# A nanobody against the ribonuclease P protein component

The starting design is a nanobody modelled with all three binding loops, CDR1 to CDR3, against the ribonuclease P protein component from unclassified Enterobacteriaceae. Every structure and effect here is computed by a model that predicts and rates the interface; none is measured.

Target sequence: MIHLNFCKKKRLLSSNFNSIFNNPYRKSNEYYTILSKKNILQYSRLGIIIPKKNIYKAYIRNKIKRIIRECFRLNQYKLPVRDFIVILIKKNIININYINIKKYLKKLWNLY

Starting design: QVQLQESGGGLVQPGSSLRLSCAASGFTDDVFAEHWVRQAPGKGPEWVSSIMLYDGETNYATSVKGRFSISRDNPSKTLYLQMNSLRPEDSAVYYCAANTVTQDSLNVRIRYYRGQGTQVTVSS

Co-folded model of the target and the binder:
Amino acid sequence: MIHLNFCKKKRLLSSNFNSIFNNPYRKSNEYYTILSKKNILQYSRLGIIIPKKNIYKAYIRNKIKRIIRECFRLNQYKLPVRDFIVILIKKNIININYINIKKYLKKLWNLY
Amino acid sequence: QVQLQESGGGLVQPGSSLRLSCAASGFTDDVFAEHWVRQAPGKGPEWVSSIMLYDGETNYATSVKGRFSISRDNPSKTLYLQMNSLRPEDSAVYYCAANTVTQDSLNVRIRYYRGQGTQVTVSS
Repeated sequence: MIHLNFCKKKRLLSSNFNSIFNNPYRKSNEYYTILSKKNILQYSRLGIIIPKKNIYKAYIRNKIKRIIRECFRLNQYKLPVRDFIVILIKKNIININYINIKKYLKKLWNLY
Repeated sequence: QVQLQESGGGLVQPGSSLRLSCAASGFTDDVFAEHWVRQAPGKGPEWVSSIMLYDGETNYATSVKGRFSISRDNPSKTLYLQMNSLRPEDSAVYYCAANTVTQDSLNVRIRYYRGQGTQVTVSS
């Protein structure tokens, strides 16, 4: 059985973000932009940006972050070994639909 | 106009403490991370510490962990670096820096800003 772990070492640190921002591989849909670059590790790392303009309430941002981490944890076995930054880009979310939060992220992960 | 202004540098003896400050102004975009970066003579820039503004998570370079502490006063938008147990190898120009995110339709733009720096010299 595949062990789908997301431990603290797999969190992309803010210190590593700038190297990724310099000419990253990019995929986007209506909800997300995912930036990525090859790393030298034996595992992928995940960073998350949820702009306050898109999700004002902190507790909602934290819930979405947990959903993004869980989706990454469950899909990491089929992803290439890279550093990833997931950015929520969907604007004007008045009524959060967590099914769509998951759905649109899965769609992007399936394109890797 | 975006400005980052560092202050608090100086000449101190080994083992001393300093607190650096960085005043931020003019940002209209969402700032999601702030950083301290240092550059010693003849060397490239070295990342020191970062704070994520959305959740307060902090990170440190191994060379400073346990001695330096990053913090932010959100009302005044002032970033701090408390530097304890200073060593000669900590001597550098210290810069504060920030990342912003902006978005136009489906296009996301990430920007990086850096201040002018403040000199820290640790010498006996």

The binder's CDR1 lies against target Phe17, Phe21, Ile49 and the loop carrying Lys52. CDR2 reaches from target Leu13 to Lys65, while CDR3 runs from target Asn18 to Ile89 and Lys91. Numbering is sequential along each chain, without an antibody scheme, and every replacement is in the binder.

## CDR3 and CDR2 at the target surface

Design 1. Binder Val108 touches target Ile89 and hydrogen-bonds through its backbone to target Arg26. What does valine 108 to tyrosine do?

Prediction: Computed binding goes down sharply, and the start remains the running best. The model cannot place this binder reliably, so contacts offer no explanation. The ring may be too large for the space.

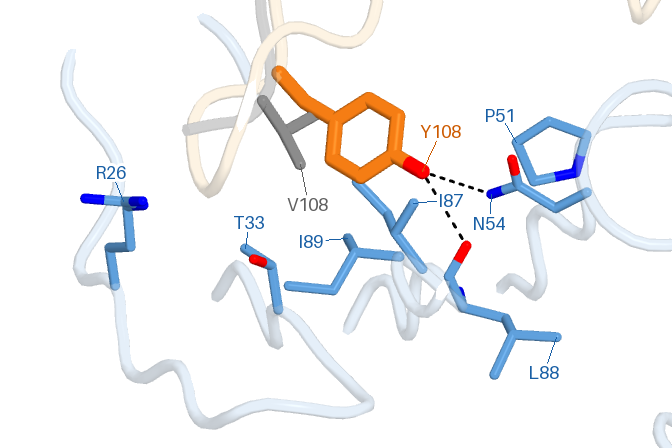
Valine 108 to tyrosine near target Arg26 and Ile89, with the old side chain gray, the new one orange and target residues blue. Here and below, any dashes link polar atoms that lie close in one sampled model; the discussion ignores those that don't recur across predictions.

Design 2. Binder Tyr54 rests against target Ile50, Pro51 and Lys52. How does tyrosine 54 to aspartate fare?

Prediction: Predicted binding is greatly improved, making this the running best. Asp54 forms salt bridges with target Arg61 and Lys65, and the backbone of binder Thr28 gains a hydrogen bond to target Lys53. A carboxylate probably suits the positively charged helix it now meets.

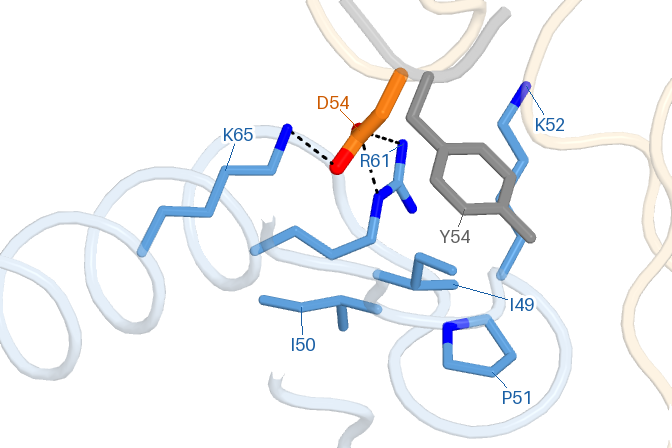
Tyrosine 54 to aspartate, with target Pro51, Lys52, Arg61 and Lys65.

## Around target Ile89

Design 3. Binder Leu53 grazes target Lys52. Binder Gln103 lies against target Ile89 and Lys91, hydrogen-bonding to target Asn54 and the Ile89 backbone. What follows from leucine 53 to valine with glutamine 103 to tyrosine?

Prediction: The pair is predicted to weaken binding and is dropped. Val53 stays peripheral. Tyr103 adds contact with target Pro51 and keeps the Asn54 bond, but loses the bond to the Ile89 backbone. That loss may matter, though neither replacement is isolated.

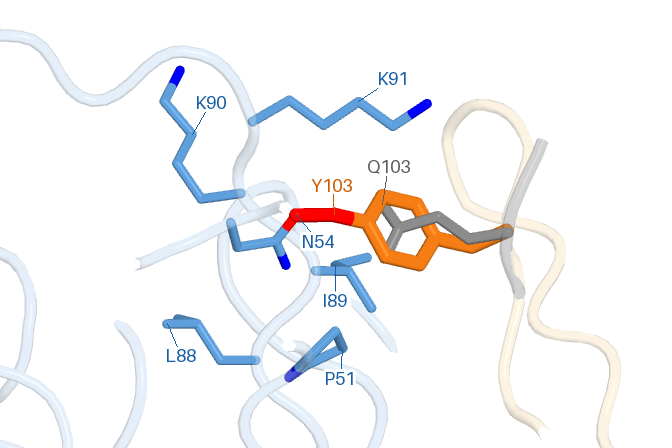
Glutamine 103 to tyrosine, with target Pro51, Asn54, Ile89 and Lys91.

Design 4. With Gln103 again bonded to target Asn54 and Ile89, what about glutamine 103 to phenylalanine alone?

Prediction: Predicted binding is reduced, so glutamine stays. The ring touches target Pro51, Ile87, Ile89 and Lys91 but cannot supply the amide's hydrogen bonds. Extra nonpolar contact apparently does not compensate.

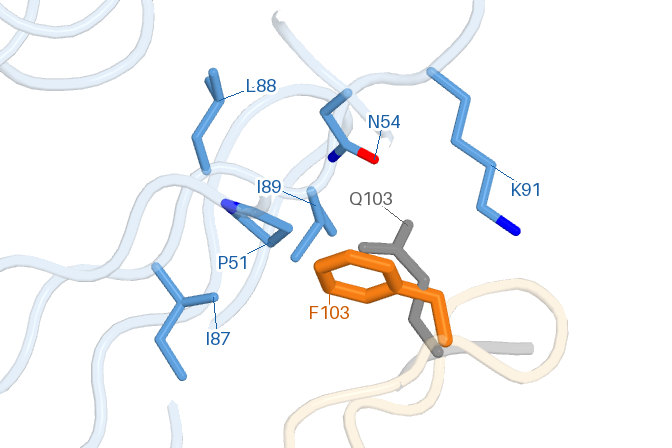
Glutamine 103 to phenylalanine among target Pro51, Asn54, Ile87 and Ile89.

Design 5. Binder Glu57 forms a salt bridge with target Arg11, Leu106 skims target Asn29, Thr33 and Ile89, and Tyr112 rests on target Asn18. What happens with glutamate 57 to aspartate, leucine 106 to lysine and tyrosine 112 to arginine?

Prediction: This design is less likely to bind, by the model, and is set aside. Asp57 keeps the salt bridge, Lys106 finds no lasting partner, and Arg112 only brushes Asn18. Added positive charge may suit this basic target poorly, but the individual effects are unresolved.

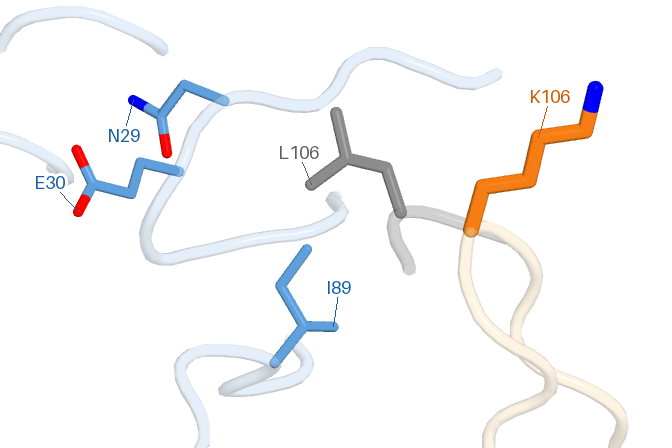
Leucine 106 to lysine, with target Asn29, Glu30 and Ile89.

## The target's Lys52 loop and Ser14 helix

Design 6. Binder Asp30 touches target Pro51 and Lys52 and hydrogen-bonds to the target backbone at Lys52 and Lys53. What is the effect of aspartate 30 to leucine?

Prediction: Computed binding goes down steeply, so aspartate stays. Leu30 keeps only the Pro51 contact. Binder Thr28 also loses its bond to target Lys53, and binder Asp54 its salt bridge to target Arg61. A hydrogen-bond acceptor at position 30 probably helps anchor this region.

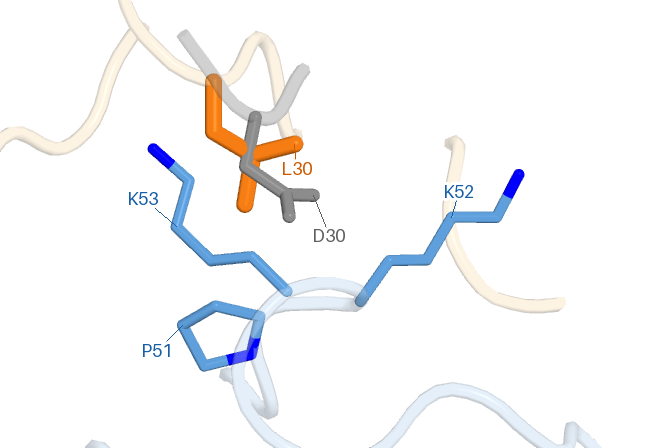
Aspartate 30 to leucine beside target Pro51, Lys52 and Lys53.

Design 7. Binder Met52 contacts target Phe17, and Asn99 hydrogen-bonds to target Asn18. How do methionine 52 to glutamate and asparagine 99 to glutamine fare together?

Prediction: Computed binding goes up, and both enter the running best. Glu52 hydrogen-bonds to target Ser14, while the longer Gln99 reaches that serine's backbone and still bonds to Asn18. The binder shifts, bringing its His35 against Ser14. Its Asp30 gains a salt bridge to target Lys52 but loses the Lys53 backbone bond. The richer polar network around Ser14 plausibly explains the gain, which belongs to the pair.

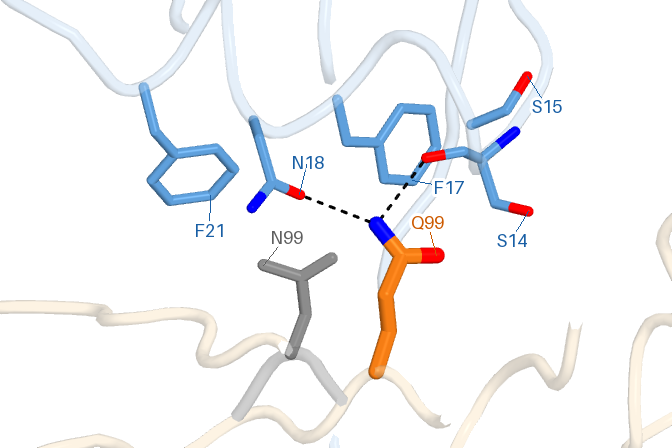
Asparagine 99 to glutamine, with target Ser14, Phe17 and Asn18.

## The rim of the interface

Design 8. Binder Leu106 makes only glancing contact with target Arg26, Thr33 and Ile89. What comes of leucine 106 to isoleucine?

Prediction: Predicted binding is essentially unchanged, and leucine stays. Ile106 settles against Ile89, but these similar hydrophobic side chains seem interchangeable here.

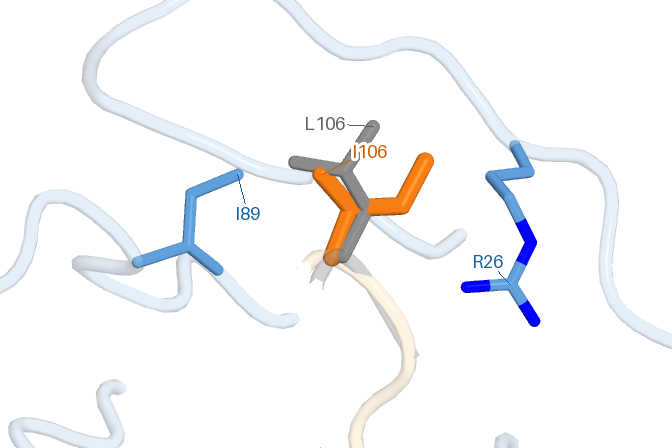
Leucine 106 to isoleucine near target Arg26 and Ile89.

Design 9. Binder Asn59 lies against target Leu13. What does asparagine 59 to isoleucine do?

Prediction: The replacement is predicted to weaken binding and is not kept. Ile59 still touches Leu13, and binder Trp47 now does too. The contacts do not explain the decline.

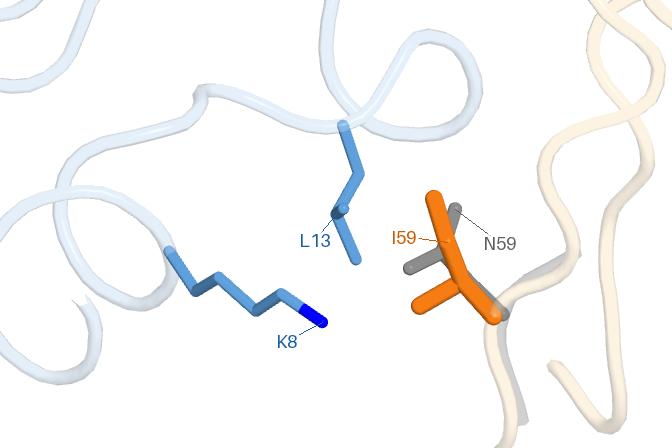
Asparagine 59 to isoleucine, with target Lys8 and Leu13.

Design 10. Binder Glu57 has its salt bridge to target Arg11. How does glutamate 57 to aspartate fare alone?

Prediction: Computed binding stays about level, and glutamate remains. The shorter Asp57 hardly reaches Arg11, suggesting that this salt bridge contributes little.

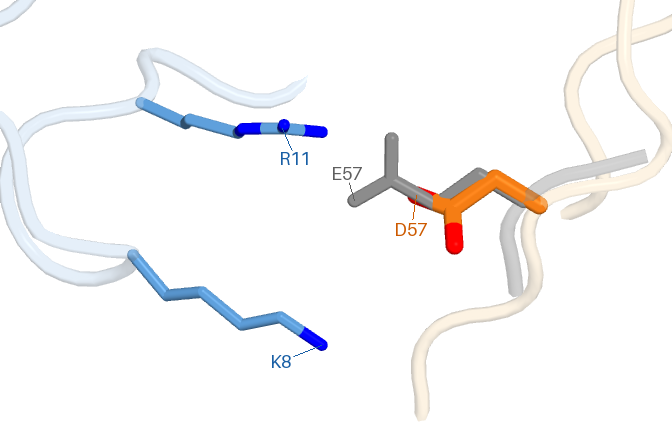
Glutamate 57 to aspartate, with target Lys8 and Arg11.

Design 11. In the running best, Tyr112 only brushes target Asn18. What about tyrosine 112 to arginine alone?

Prediction: The design is about as likely to bind, by the model, and tyrosine stays. Arg112 is equally peripheral, which probably explains the tolerance. With design 10, this points toward Lys106 as the liability in design 5, although the running best has changed since then.

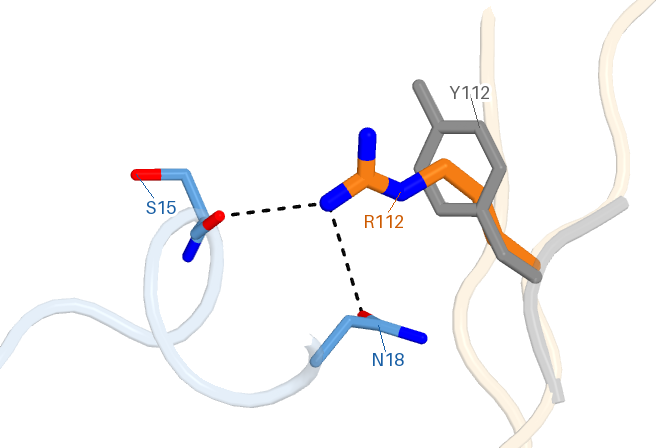
Tyrosine 112 to arginine near target Ser15 and Asn18.

## Across the central face

Design 12. Binder Gln99 hydrogen-bonds to target Ser14 and Asn18, Val101 sits against target Ile49 and Pro51, and Ser105 grazes target Lys91. What results from glutamine 99 to glycine, valine 101 to isoleucine and serine 105 to glycine?

Prediction: Predicted binding is reduced, and none is kept. Neither glycine holds a target contact, while Ile101 additionally reaches target Ile87. Losing the Gln99 bonds is a plausible cause, as is a more flexible CDR3, but this design cannot separate them.

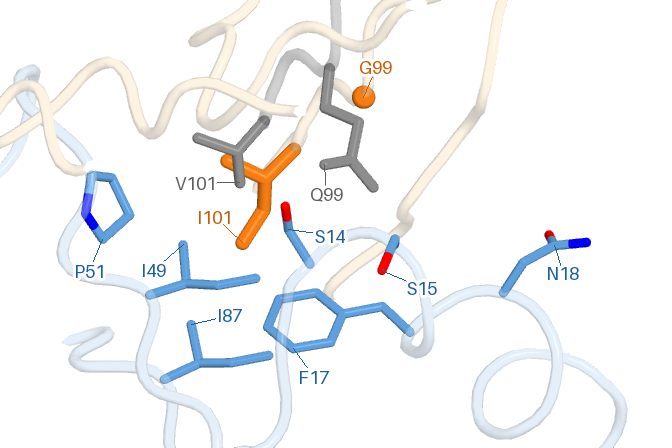
Valine 101 to isoleucine and glutamine 99 to glycine, with target Ser14, Asn18, Ile49, Pro51 and Ile87.

Design 13. Binder Ser50 lightly touches target Ser14, and Asp55 skims target Asn62 and Arg69. What follows from serine 50 to arginine with aspartate 55 to tyrosine?

Prediction: By the model, this design is much less likely to bind, so the running best stands. Arg50 meets target Leu13 and Tyr55 meets target Asn62, but binder Gln99 loses its bond to target Asn18, and binder Asp30 its salt bridge to target Lys52. Together, the added bulk and more positive charge may disturb the fit.

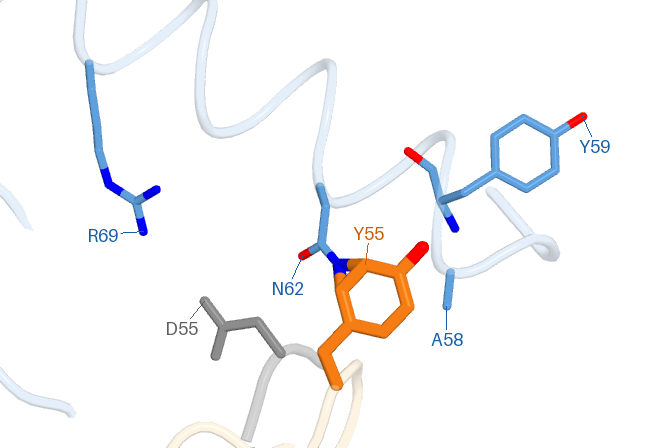
Aspartate 55 to tyrosine, with target Tyr59, Asn62 and Arg69.

Design 14. Binder Phe32 rests on target Phe17, Glu52 hydrogen-bonds to target Ser14, and Thr58 just reaches target Lys8. How do phenylalanine 32 to leucine, glutamate 52 to methionine and threonine 58 to alanine fare?

Prediction: Computed binding goes down a long way, and all are dropped. Leu32 touches target Phe17 and Ile49, Met52 meets Ser14 without a hydrogen bond, and Ala58 has no stable partner. The lost aromatic pairing and the lost polar bond could both contribute.

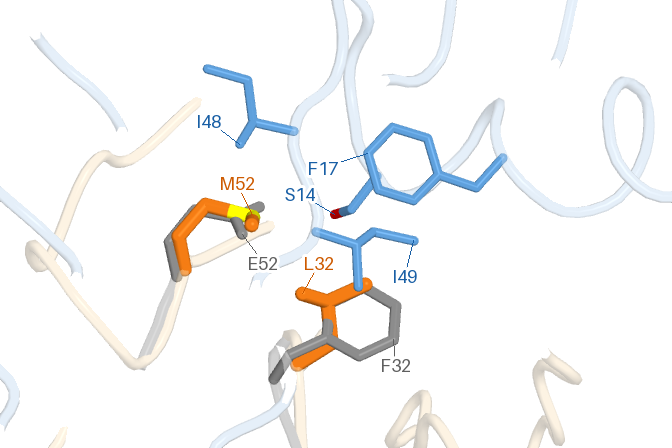
Phenylalanine 32 to leucine and glutamate 52 to methionine, with target Ser14, Phe17 and Ile49.

Design 15. Binder Asp30 bonds to the side chain and backbone of target Lys52, Val101 touches target Ile49 and Pro51, and Gln103 bonds to target Asn54 and Ile89. What happens with aspartate 30 to tryptophan, valine 101 to threonine and glutamine 103 to methionine?

Prediction: The combination is predicted to weaken binding greatly and is set aside. Trp30 lies along target Ile50, Pro51 and Lys52 without hydrogen bonds, and Thr101 loses regular contact. Met103 touches target Pro51 and Ile89 and bonds through its backbone to target Lys91, but lacks the amide's bonds. Each position may have lost chemistry that suited its neighbours.

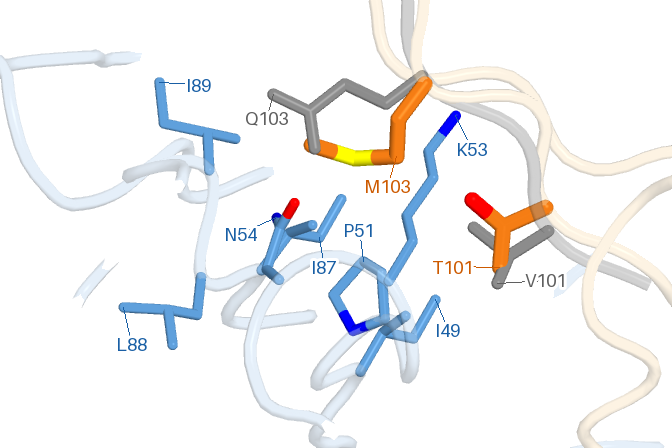
Glutamine 103 to methionine and valine 101 to threonine, with target Ile49, Pro51, Asn54 and Ile89.

Design 16. Binder Asp30 engages target Lys52 as before, Thr102 has no consistent partner, and Ile110 lies against target Phe17, Asn18 and Phe21. What comes of aspartate 30 to glutamate, threonine 102 to glycine and isoleucine 110 to threonine?

Prediction: Predicted binding is improved, and this becomes the running best. Glu30 lacks the salt bridge but touches target Pro51 and Lys52 and hydrogen-bonds to the Lys52 and Lys53 backbone. Gly102 stays out of contact, Thr110 keeps only Phe21, and binder Phe32 gains target Phe21 and Ile49. A longer acid and a less bulky CDR3 may let CDR1 seat better, though no single replacement can be credited.

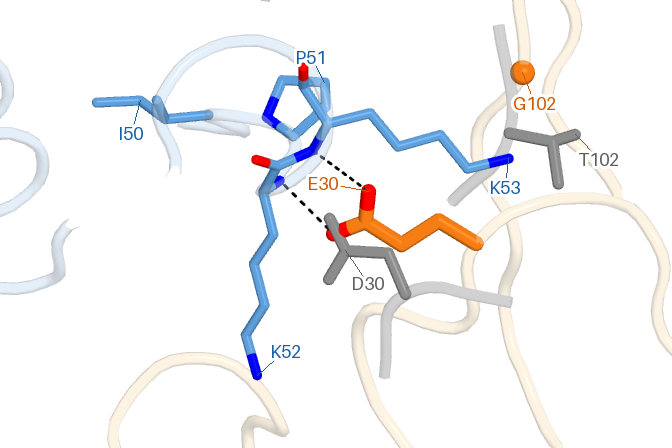
Aspartate 30 to glutamate and threonine 102 to glycine, with target Pro51, Lys52 and Lys53.

## The whole interface

Design 16 ranks highest in the series, with predicted binding far above that of the start. It carries Asp54 from design 2, Glu52 and Gln99 from design 7, and its own Glu30, Gly102 and Thr110.

Final design: QVQLQESGGGLVQPGSSLRLSCAASGFTDEVFAEHWVRQAPGKGPEWVSSIELDDGETNYATSVKGRFSISRDNPSKTLYLQMNSLRPEDSAVYYCAAQTVGQDSLNVRTRYYRGQGTQVTVSS

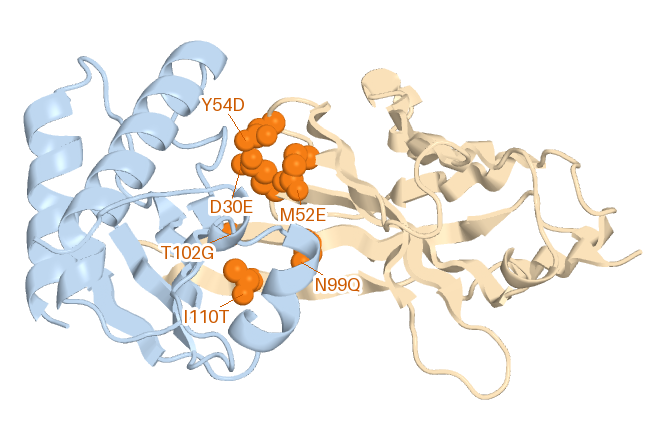
The final complex, with the target pale blue, the binder pale orange and side chains that differ from the start as orange spheres.

The predictions favor a binder that offers this basic target acids and well-placed hydrogen bonds. The clearest preference is for aspartate at binder position 54, facing target Arg61 and Lys65. They also favor an acid at 30 for the backbone of the target's Lys52 loop, Glu52 together with Gln99 for target Ser14 and Asn18, and glutamine at 103 for target Asn54 and the Ile89 backbone.

For nonpolar contact, the favored designs keep Phe32 against target Phe17, Val101 against target Ile49 and Pro51, and a compact Val108 against target Ile89, although the evidence for 32 and 101 comes only from combined replacements. Binder positions 57, 106 and 112 tolerate aspartate, isoleucine and arginine, respectively.

The predictions argue against hydrophobic side chains at 30, aromatic rings at 103, tyrosine at 108, isoleucine at 59 and, less certainly, lysine at 106 or added bulk at 50 and 55. In these models, touching more of the target does not make up for losing the central hydrogen bonds.